Editing a minibinder against an archaeal NUDIX domain-containing protein

The target, a NUDIX domain-containing protein from Archaea: MLHKYVMLQRIKVCKPMSLIAVVIVEEEGKYLLVEERSGFWALPGGKVKVGENLVEAARREVREETGYDVEVQGIVRIYQQVDHPAAPVVFAFRGKVKGRSGEGSLRTKWLTERDIDERAGYLETLQLVRISKKWRKIREHDNLRIYL

The starting binder, 93 residues long: SENATPEEKLEGKKAAQKFVYYLDAATEAAKESDPELFEIGLELLKAHKKVVMTGKYTEEDIRLLEDFKNRTQDPELKEMLQELIEEAKQKLQ

This is the structural model for those sequences.
Amino acid sequence: MLHKYVMLQRIKVCKPMSLIAVVIVEEEGKYLLVEERSGFWALPGGKVKVGENLVEAARREVREETGYDVEVQGIVRIYQQVDHPAAPVVFAFRGKVKGRSGEGSLRTKWLTERDIDERAGYLETLQLVRISKKWRKIREHDNLRIYL
Amino acid sequence: SENATPEEKLEGKKAAQKFVYYLDAATEAAKESDPELFEIGLELLKAHKKVVMTGKYTEEDIRLLEDFKNRTQDPELKEMLQELIEEAKQKLQ
């Protein structure tokens, strides 16, 4: 019993944690969001793959999900999503559209903060958008992508 | 409810999003090992969106919730599903 309980605790706590990159992209007061299969609207992003850094993952996920190409400008917030069973560490970046190379794999919309407040099912999405409104790029952030 | 405090409303919203995270993760975990459970999970995620709009699970949705509960290996998700099934059955009476 004690050994089994300790192993179960270790398995739950020691599950491989994912690093997640998400991107807050704003244009003219609207934010780039995707519809997840739950019907919740969320920031584009996903797991960091072996062989890529956080900025590469951020660009790739936005392109795959939305078809937009983005410049990653810097970190807005880093947090652990403890309500998720994998408890991933999430790196939330601010990004800027550089172009669009096609359609993404997810339904995509540009939503105002009010639309997000009414539609997003995840508390983090709205919170990150609100935090990002006061975000300022610092010149040393041009090196952040190298040192995350 | 109209009488819920801001803290109670926030707590309810946190519980709802936790359920969605757990259901979605369990659904994805079933994709290769139990394709039928994967399809049930996808249907329940769609039903969740519908229930937000309508306020009610159907009898078919309750059967799918029970099927998922009986087959998922995540004990915390099983407990969430049991509570949801009980609530959904009361609303159908």

The site comprised the target's Arg37 to Phe40, a loop carrying Gln81, Asp83, His84 and Pro85, and the stretch from Ile116 to Leu126. The binder's first helix ran past Leu123, Tyr122 and Pro85 to Arg37, while its second lay against Arg37 through Phe40.

Every structure here, and every verdict on binding, came from computation rather than measurement. Each round edited the best binder so far, called the reference. Edited positions are always the binder's.

Round 1. The variant with Lys13 to Met and Tyr22 to Leu was predicted to bind far less well than the starting reference. Both first-helix positions kept their target partners, Leu123 and Pro85 respectively, although the binder's Gln17 stopped resting against Leu123. These contacts hardly explained so large a drop.

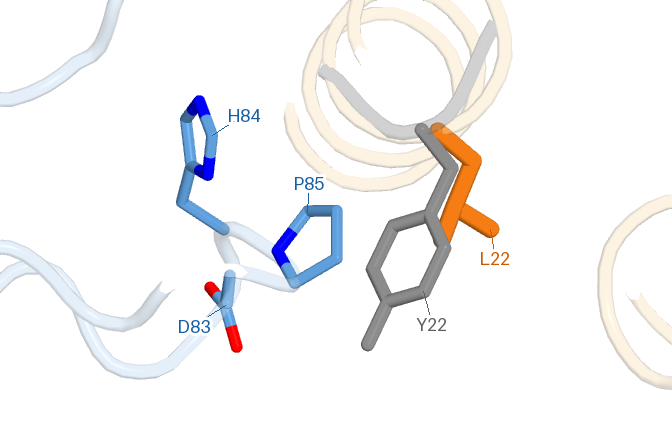
Tyr22 to Leu near Asp83, His84 and Pro85, with the old side chain gray, the new one orange and target residues blue. Throughout, dashed lines are the polar contacts of just the one model drawn; only those that persist from model to model count as bonds in the text.

Round 2. With Lys13 to Leu and Val20 to Ala, the target was expected to find the binder an essentially unchanged partner. Leu13 added the target's Phe40 to its Leu123 contact, while the smaller Ala20 kept Phe40 but lost Tyr122. Gains and losses may have cancelled, and the reference stayed.

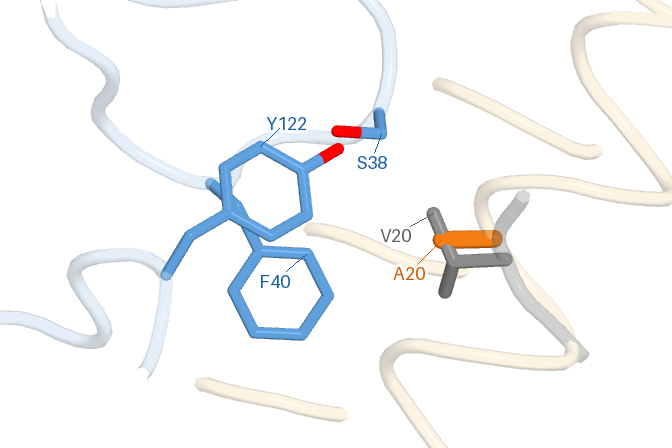
Val20 to Ala beside the target's Ser38, Phe40 and Tyr122.

Round 3. Modeling suggested that, upon Lys13 to Arg and Gln17 to Phe, the binder gained affinity. Lys13 had only leaned on the target's Leu123; arginine also formed a salt bridge and a backbone hydrogen bond with Asp117, despite the like charge of Arg119 nearby. Phe17 gave up glutamine's hydrogen bonds to Leu123 and Glu124 and nestled among Phe40, Tyr122 and Leu123, a greasy patch suited to a ring. Either edit could have helped, and both entered the reference.

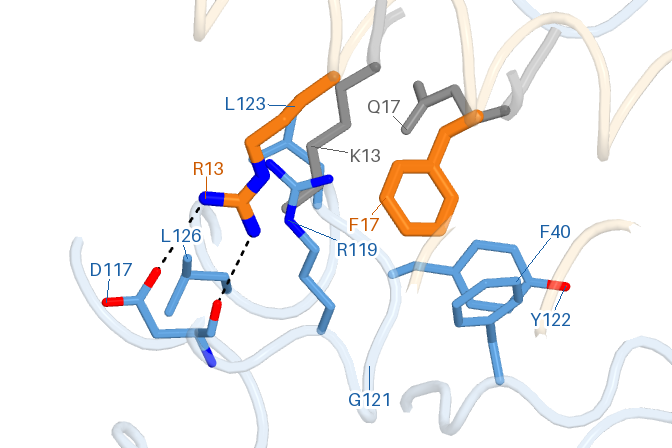
Gln17 to Phe and Lys13 to Arg among the target's Phe40, Asp117, Arg119, Tyr122 and Leu123.

Round 4. For Tyr22 to Phe with Leu45 to Val, the model expected binding to fall steeply. Tyr22 had touched the target's Pro85, and Leu45, on the second helix, Ser38. The variant could not be placed reliably, so the cost of losing a hydroxyl could not be separated from that of shortening leucine.

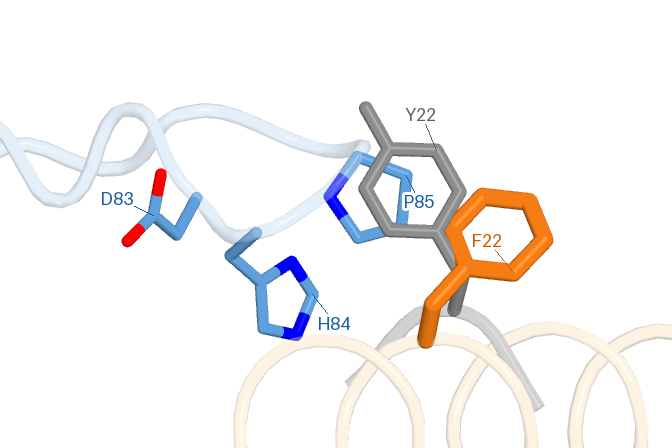
Tyr22 to Phe, laid onto the earlier pose, near the target's Asp83, His84 and Pro85.

Round 5. Leu45 to Phe made predicted binding much weaker. The ring reached the target's Arg37 as well as Ser38, but the binder's Val20 traded Tyr122 for Phe40, and its Val52 lost Phe40 and Arg119. The extra bulk may have shifted how the helices sat.

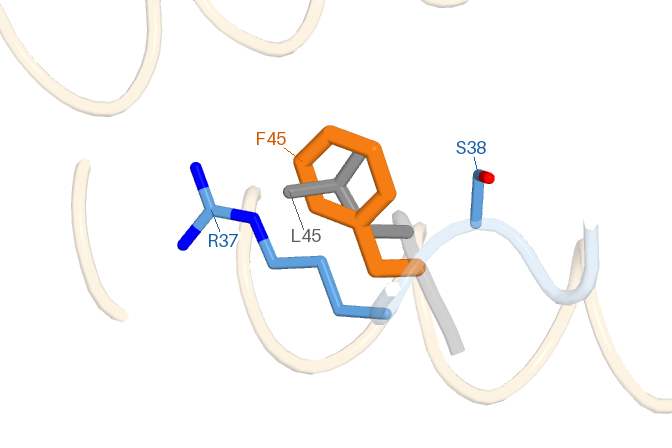
Leu45 to Phe by the target's Arg37 and Ser38, with the old binder laid onto the new pose.

Round 6. Modeling suggested that Val20 to Phe greatly loosened binding relative to the reference. Valine had sat against the target's Tyr122, and with phenylalanine no dependable binding arrangement emerged. Since alanine had been tolerated in round 2, limited room seemed a plausible cause.

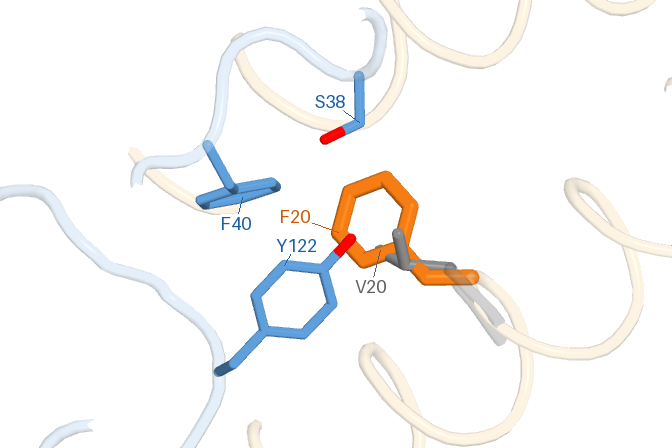
Val20 to Phe with the target's Ser38, Phe40 and Tyr122.

Round 7. The Tyr21 to Leu variant was predicted to fall far short of the reference. Tyrosine had hydrogen-bonded to the target's Gln81 and Glu124 while lying against Asp83, His84 and Tyr122. Leucine kept only His84 and Tyr122, and the binder's Arg13 lost its salt bridge too. This partly polar spot apparently suited a ring with a hydroxyl tip.

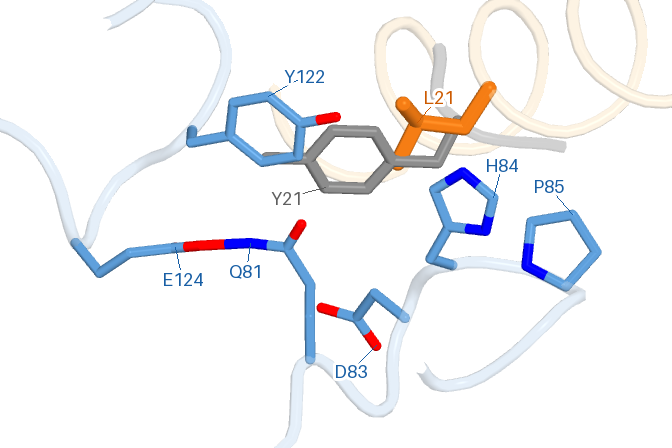
Tyr21 to Leu amid the target's Gln81, Asp83, His84, Tyr122 and Glu124.

Round 8. Given Leu10 to Arg and Leu45 to Glu, the binder was expected to be a much looser partner. Leu10 had grazed the target's Leu123, whereas arginine found no lasting contact. Glu45 left Ser38 for a salt bridge with Arg37, and the binder's Val52 and Met53 lost Arg119. The new charge pair evidently did not offset the losses.

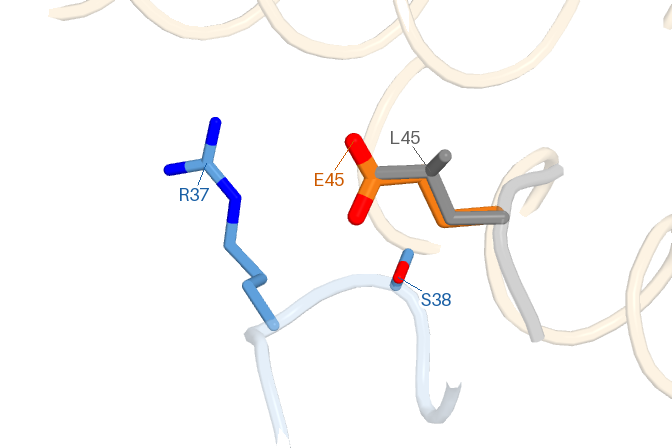
Leu45 to Glu next to the target's Arg37 and Ser38.

Round 9. Upon Phe17 to Trp, Lys18 to Arg and Tyr21 to Phe, the binder lost much of its modeled affinity. Trp17 exchanged the target's Leu123 for Gly121, and Arg18 only brushed Asp83, where lysine had rested. Phe21, lacking a hydroxyl, forfeited the hydrogen bonds to Gln81 and Glu124. Any of these could have contributed.

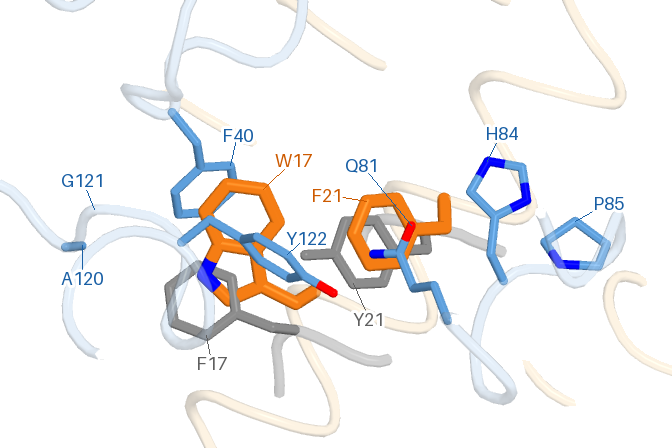
Tyr21 to Phe and Phe17 to Trp with the target's Phe40, Gln81, His84, Gly121 and Tyr122.

Round 10. For Lys49 to His, the model expected binding to rise. Like lysine, this second-helix histidine hydrogen-bonded to the backbone of the target's Gly39 and touched Gly39 and Phe40. Elsewhere, the binder's Leu42 regained Arg37 and its Val52 lost Arg119. A compact, largely neutral ring may have suited Phe40 better, though the contacts did not settle this. His49 joined the reference.

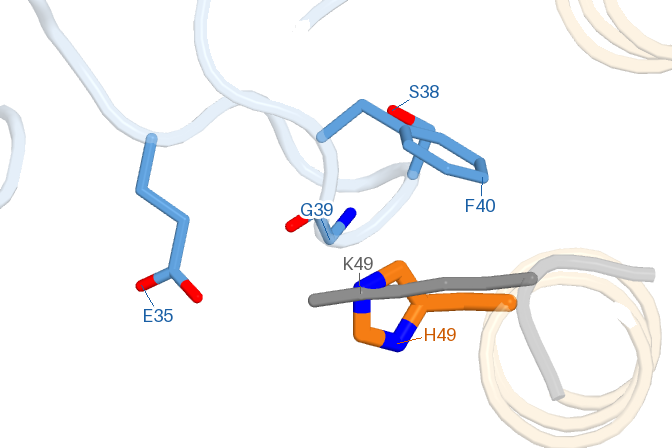
Lys49 to His near the target's Glu35, Ser38, Gly39 and Phe40.

Round 11. Thr27 to Val made computed binding weaker. Both side chains, on the first helix, merely skimmed the target's Arg37, but the binder's Leu42 lost its contact with that arginine. A hydroxyl may have suited this charged edge better than a methyl.

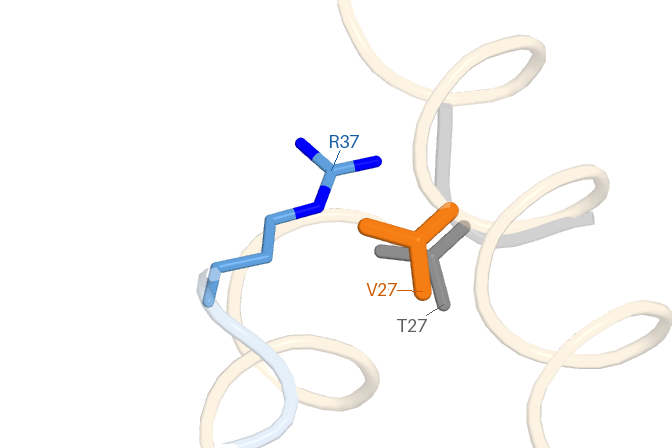
Thr27 to Val beside the target's Arg37.

Round 12. Modeling indicated that Phe17 to Val, Ala25 to Leu and His49 to Tyr together loosened binding sharply. No trustworthy complex emerged. The edits removed the ring from the target's greasy patch and enlarged the residues facing Pro85 and Gly39, leaving the blame unassigned.

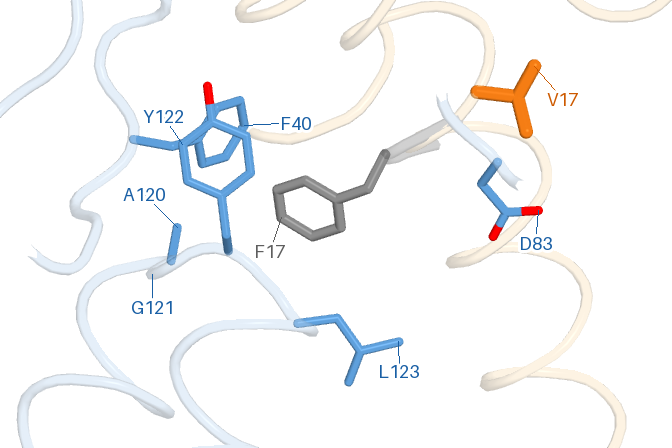
Phe17 to Val, laid onto the earlier pose, with the target's Phe40, Tyr122 and Leu123.

Round 13. The variant carrying Tyr21 to Phe and Asp24 to Glu was predicted to underperform the reference badly. Phe21 kept the ring's contacts but again lost the hydrogen bonds. Asp24 had held the target's Arg37 through a salt bridge and a backbone hydrogen bond; the longer glutamate lost both and lay near the like-charged Glu36. Preserving charge had not preserved the geometry.

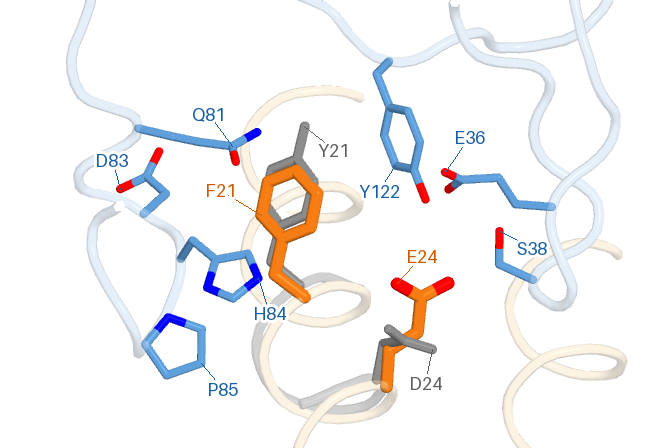
Tyr21 to Phe and Asp24 to Glu with the target's Glu36, Gln81, His84 and Tyr122.

Round 14. With Gly12 to Ala, Ile40 to Leu and His48 to Asn, the target was predicted to find the binder a tighter partner. Positions 12 and 40 made no sustained target contact before or after, and position 48 still only grazed the target's Phe40. Contacts did not explain the gain, though alanine and leucine generally favor helices more than the residues they replaced. All three edits entered the reference.

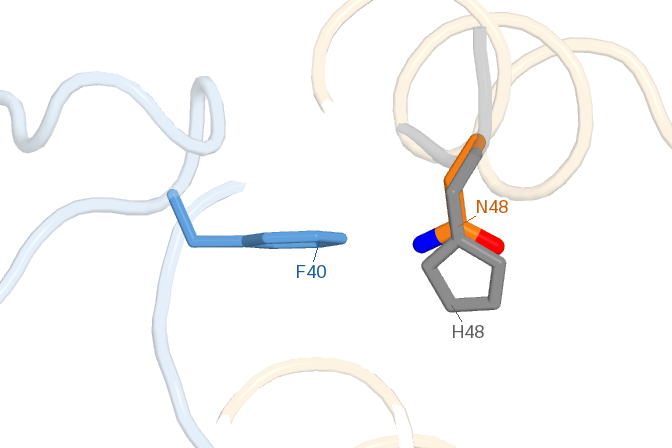
His48 to Asn near the target's Phe40.

Round 15. Modeling suggested a large loss of affinity upon Asp24 to Leu and Glu28 to Asp. Both original acids had formed salt bridges with the target's Arg37, and the variant had no reliable placement. Removing one charge and shortening the other side chain probably undid that grip.

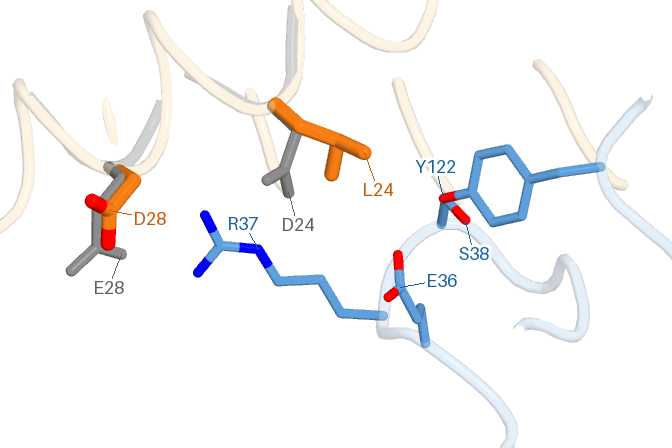
Asp24 to Leu and Glu28 to Asp, laid onto the earlier pose, around the target's Glu36, Arg37 and Ser38.

Round 16. For Phe17 to Trp alone, the model expected binding to fall. Tryptophan kept the target's Phe40, Tyr122 and Leu123 and added Gly121, but the binder's Leu10 lost Leu123 and its Leu42 lost Arg37. The larger ring may have nudged the binder out of position.

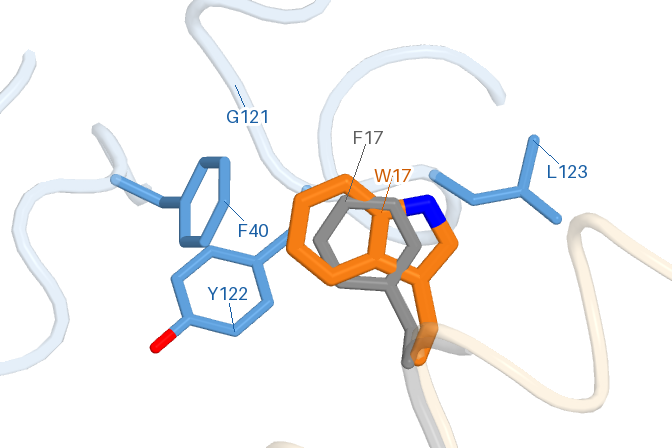
Phe17 to Trp against the target's Phe40, Gly121, Tyr122 and Leu123.

Round 17. Phe17 to Gln, Leu45 to Val and Gly55 to Asn made predicted binding far weaker. Gln17 recovered its original hydrogen bonds but lost the target's Phe40. Val45 still touched Arg37 and Ser38, and loop position 55 stayed clear of the target. The result fitted a preference for phenylalanine at 17 without isolating it.

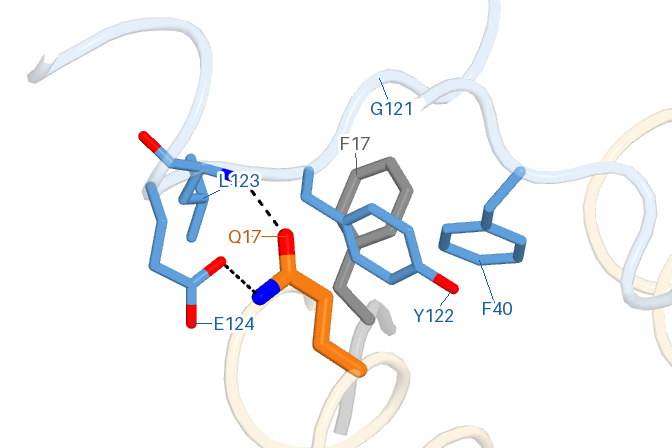
Phe17 to Gln with the target's Phe40, Tyr122, Leu123 and Glu124.

The best design was therefore that of round 14, predicted to bind far better than the start. It carried Ala12, Arg13, Phe17, Leu40, Asn48 and His49.

Its sequence: SENATPEEKLEARKAAFKFVYYLDAATEAAKESDPELFELGLELLKANHKVVMTGKYTEEDIRLLEDFKNRTQDPELKEMLQELIEEAKQKLQ

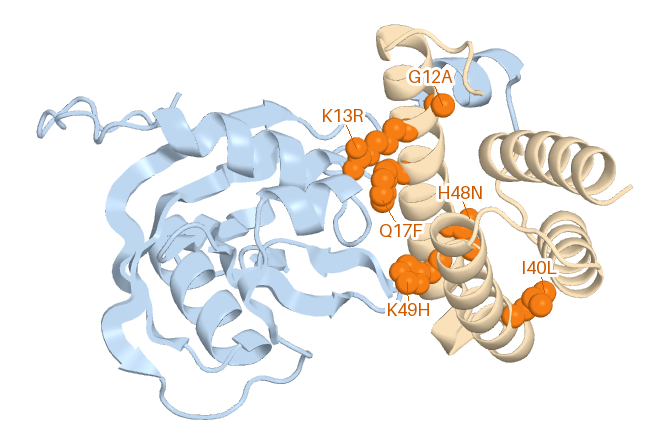
The final complex, with the target pale blue, the binder pale orange and side chains differing from the start as orange spheres.

So what did this target want? The predictions favored a binder with phenylalanine at 17 against the target's Phe40, Tyr122 and Leu123, and tyrosine at 21 bonding to Gln81 and Glu124. On either side, they favored arginine at 13 for Asp117, and Asp24 with Glu28 for Arg37, though these were edited only in combinations. On the second helix, they favored histidine at 49 against Gly39 and Phe40, and leucine at 45 beside Ser38.

The predictions argued against extra bulk at binder positions 17, 20 and 45, and against valine at 27. Every variant that replaced Tyr21, Tyr22 or Asp24 also fared far worse, so retaining them was the safer choice.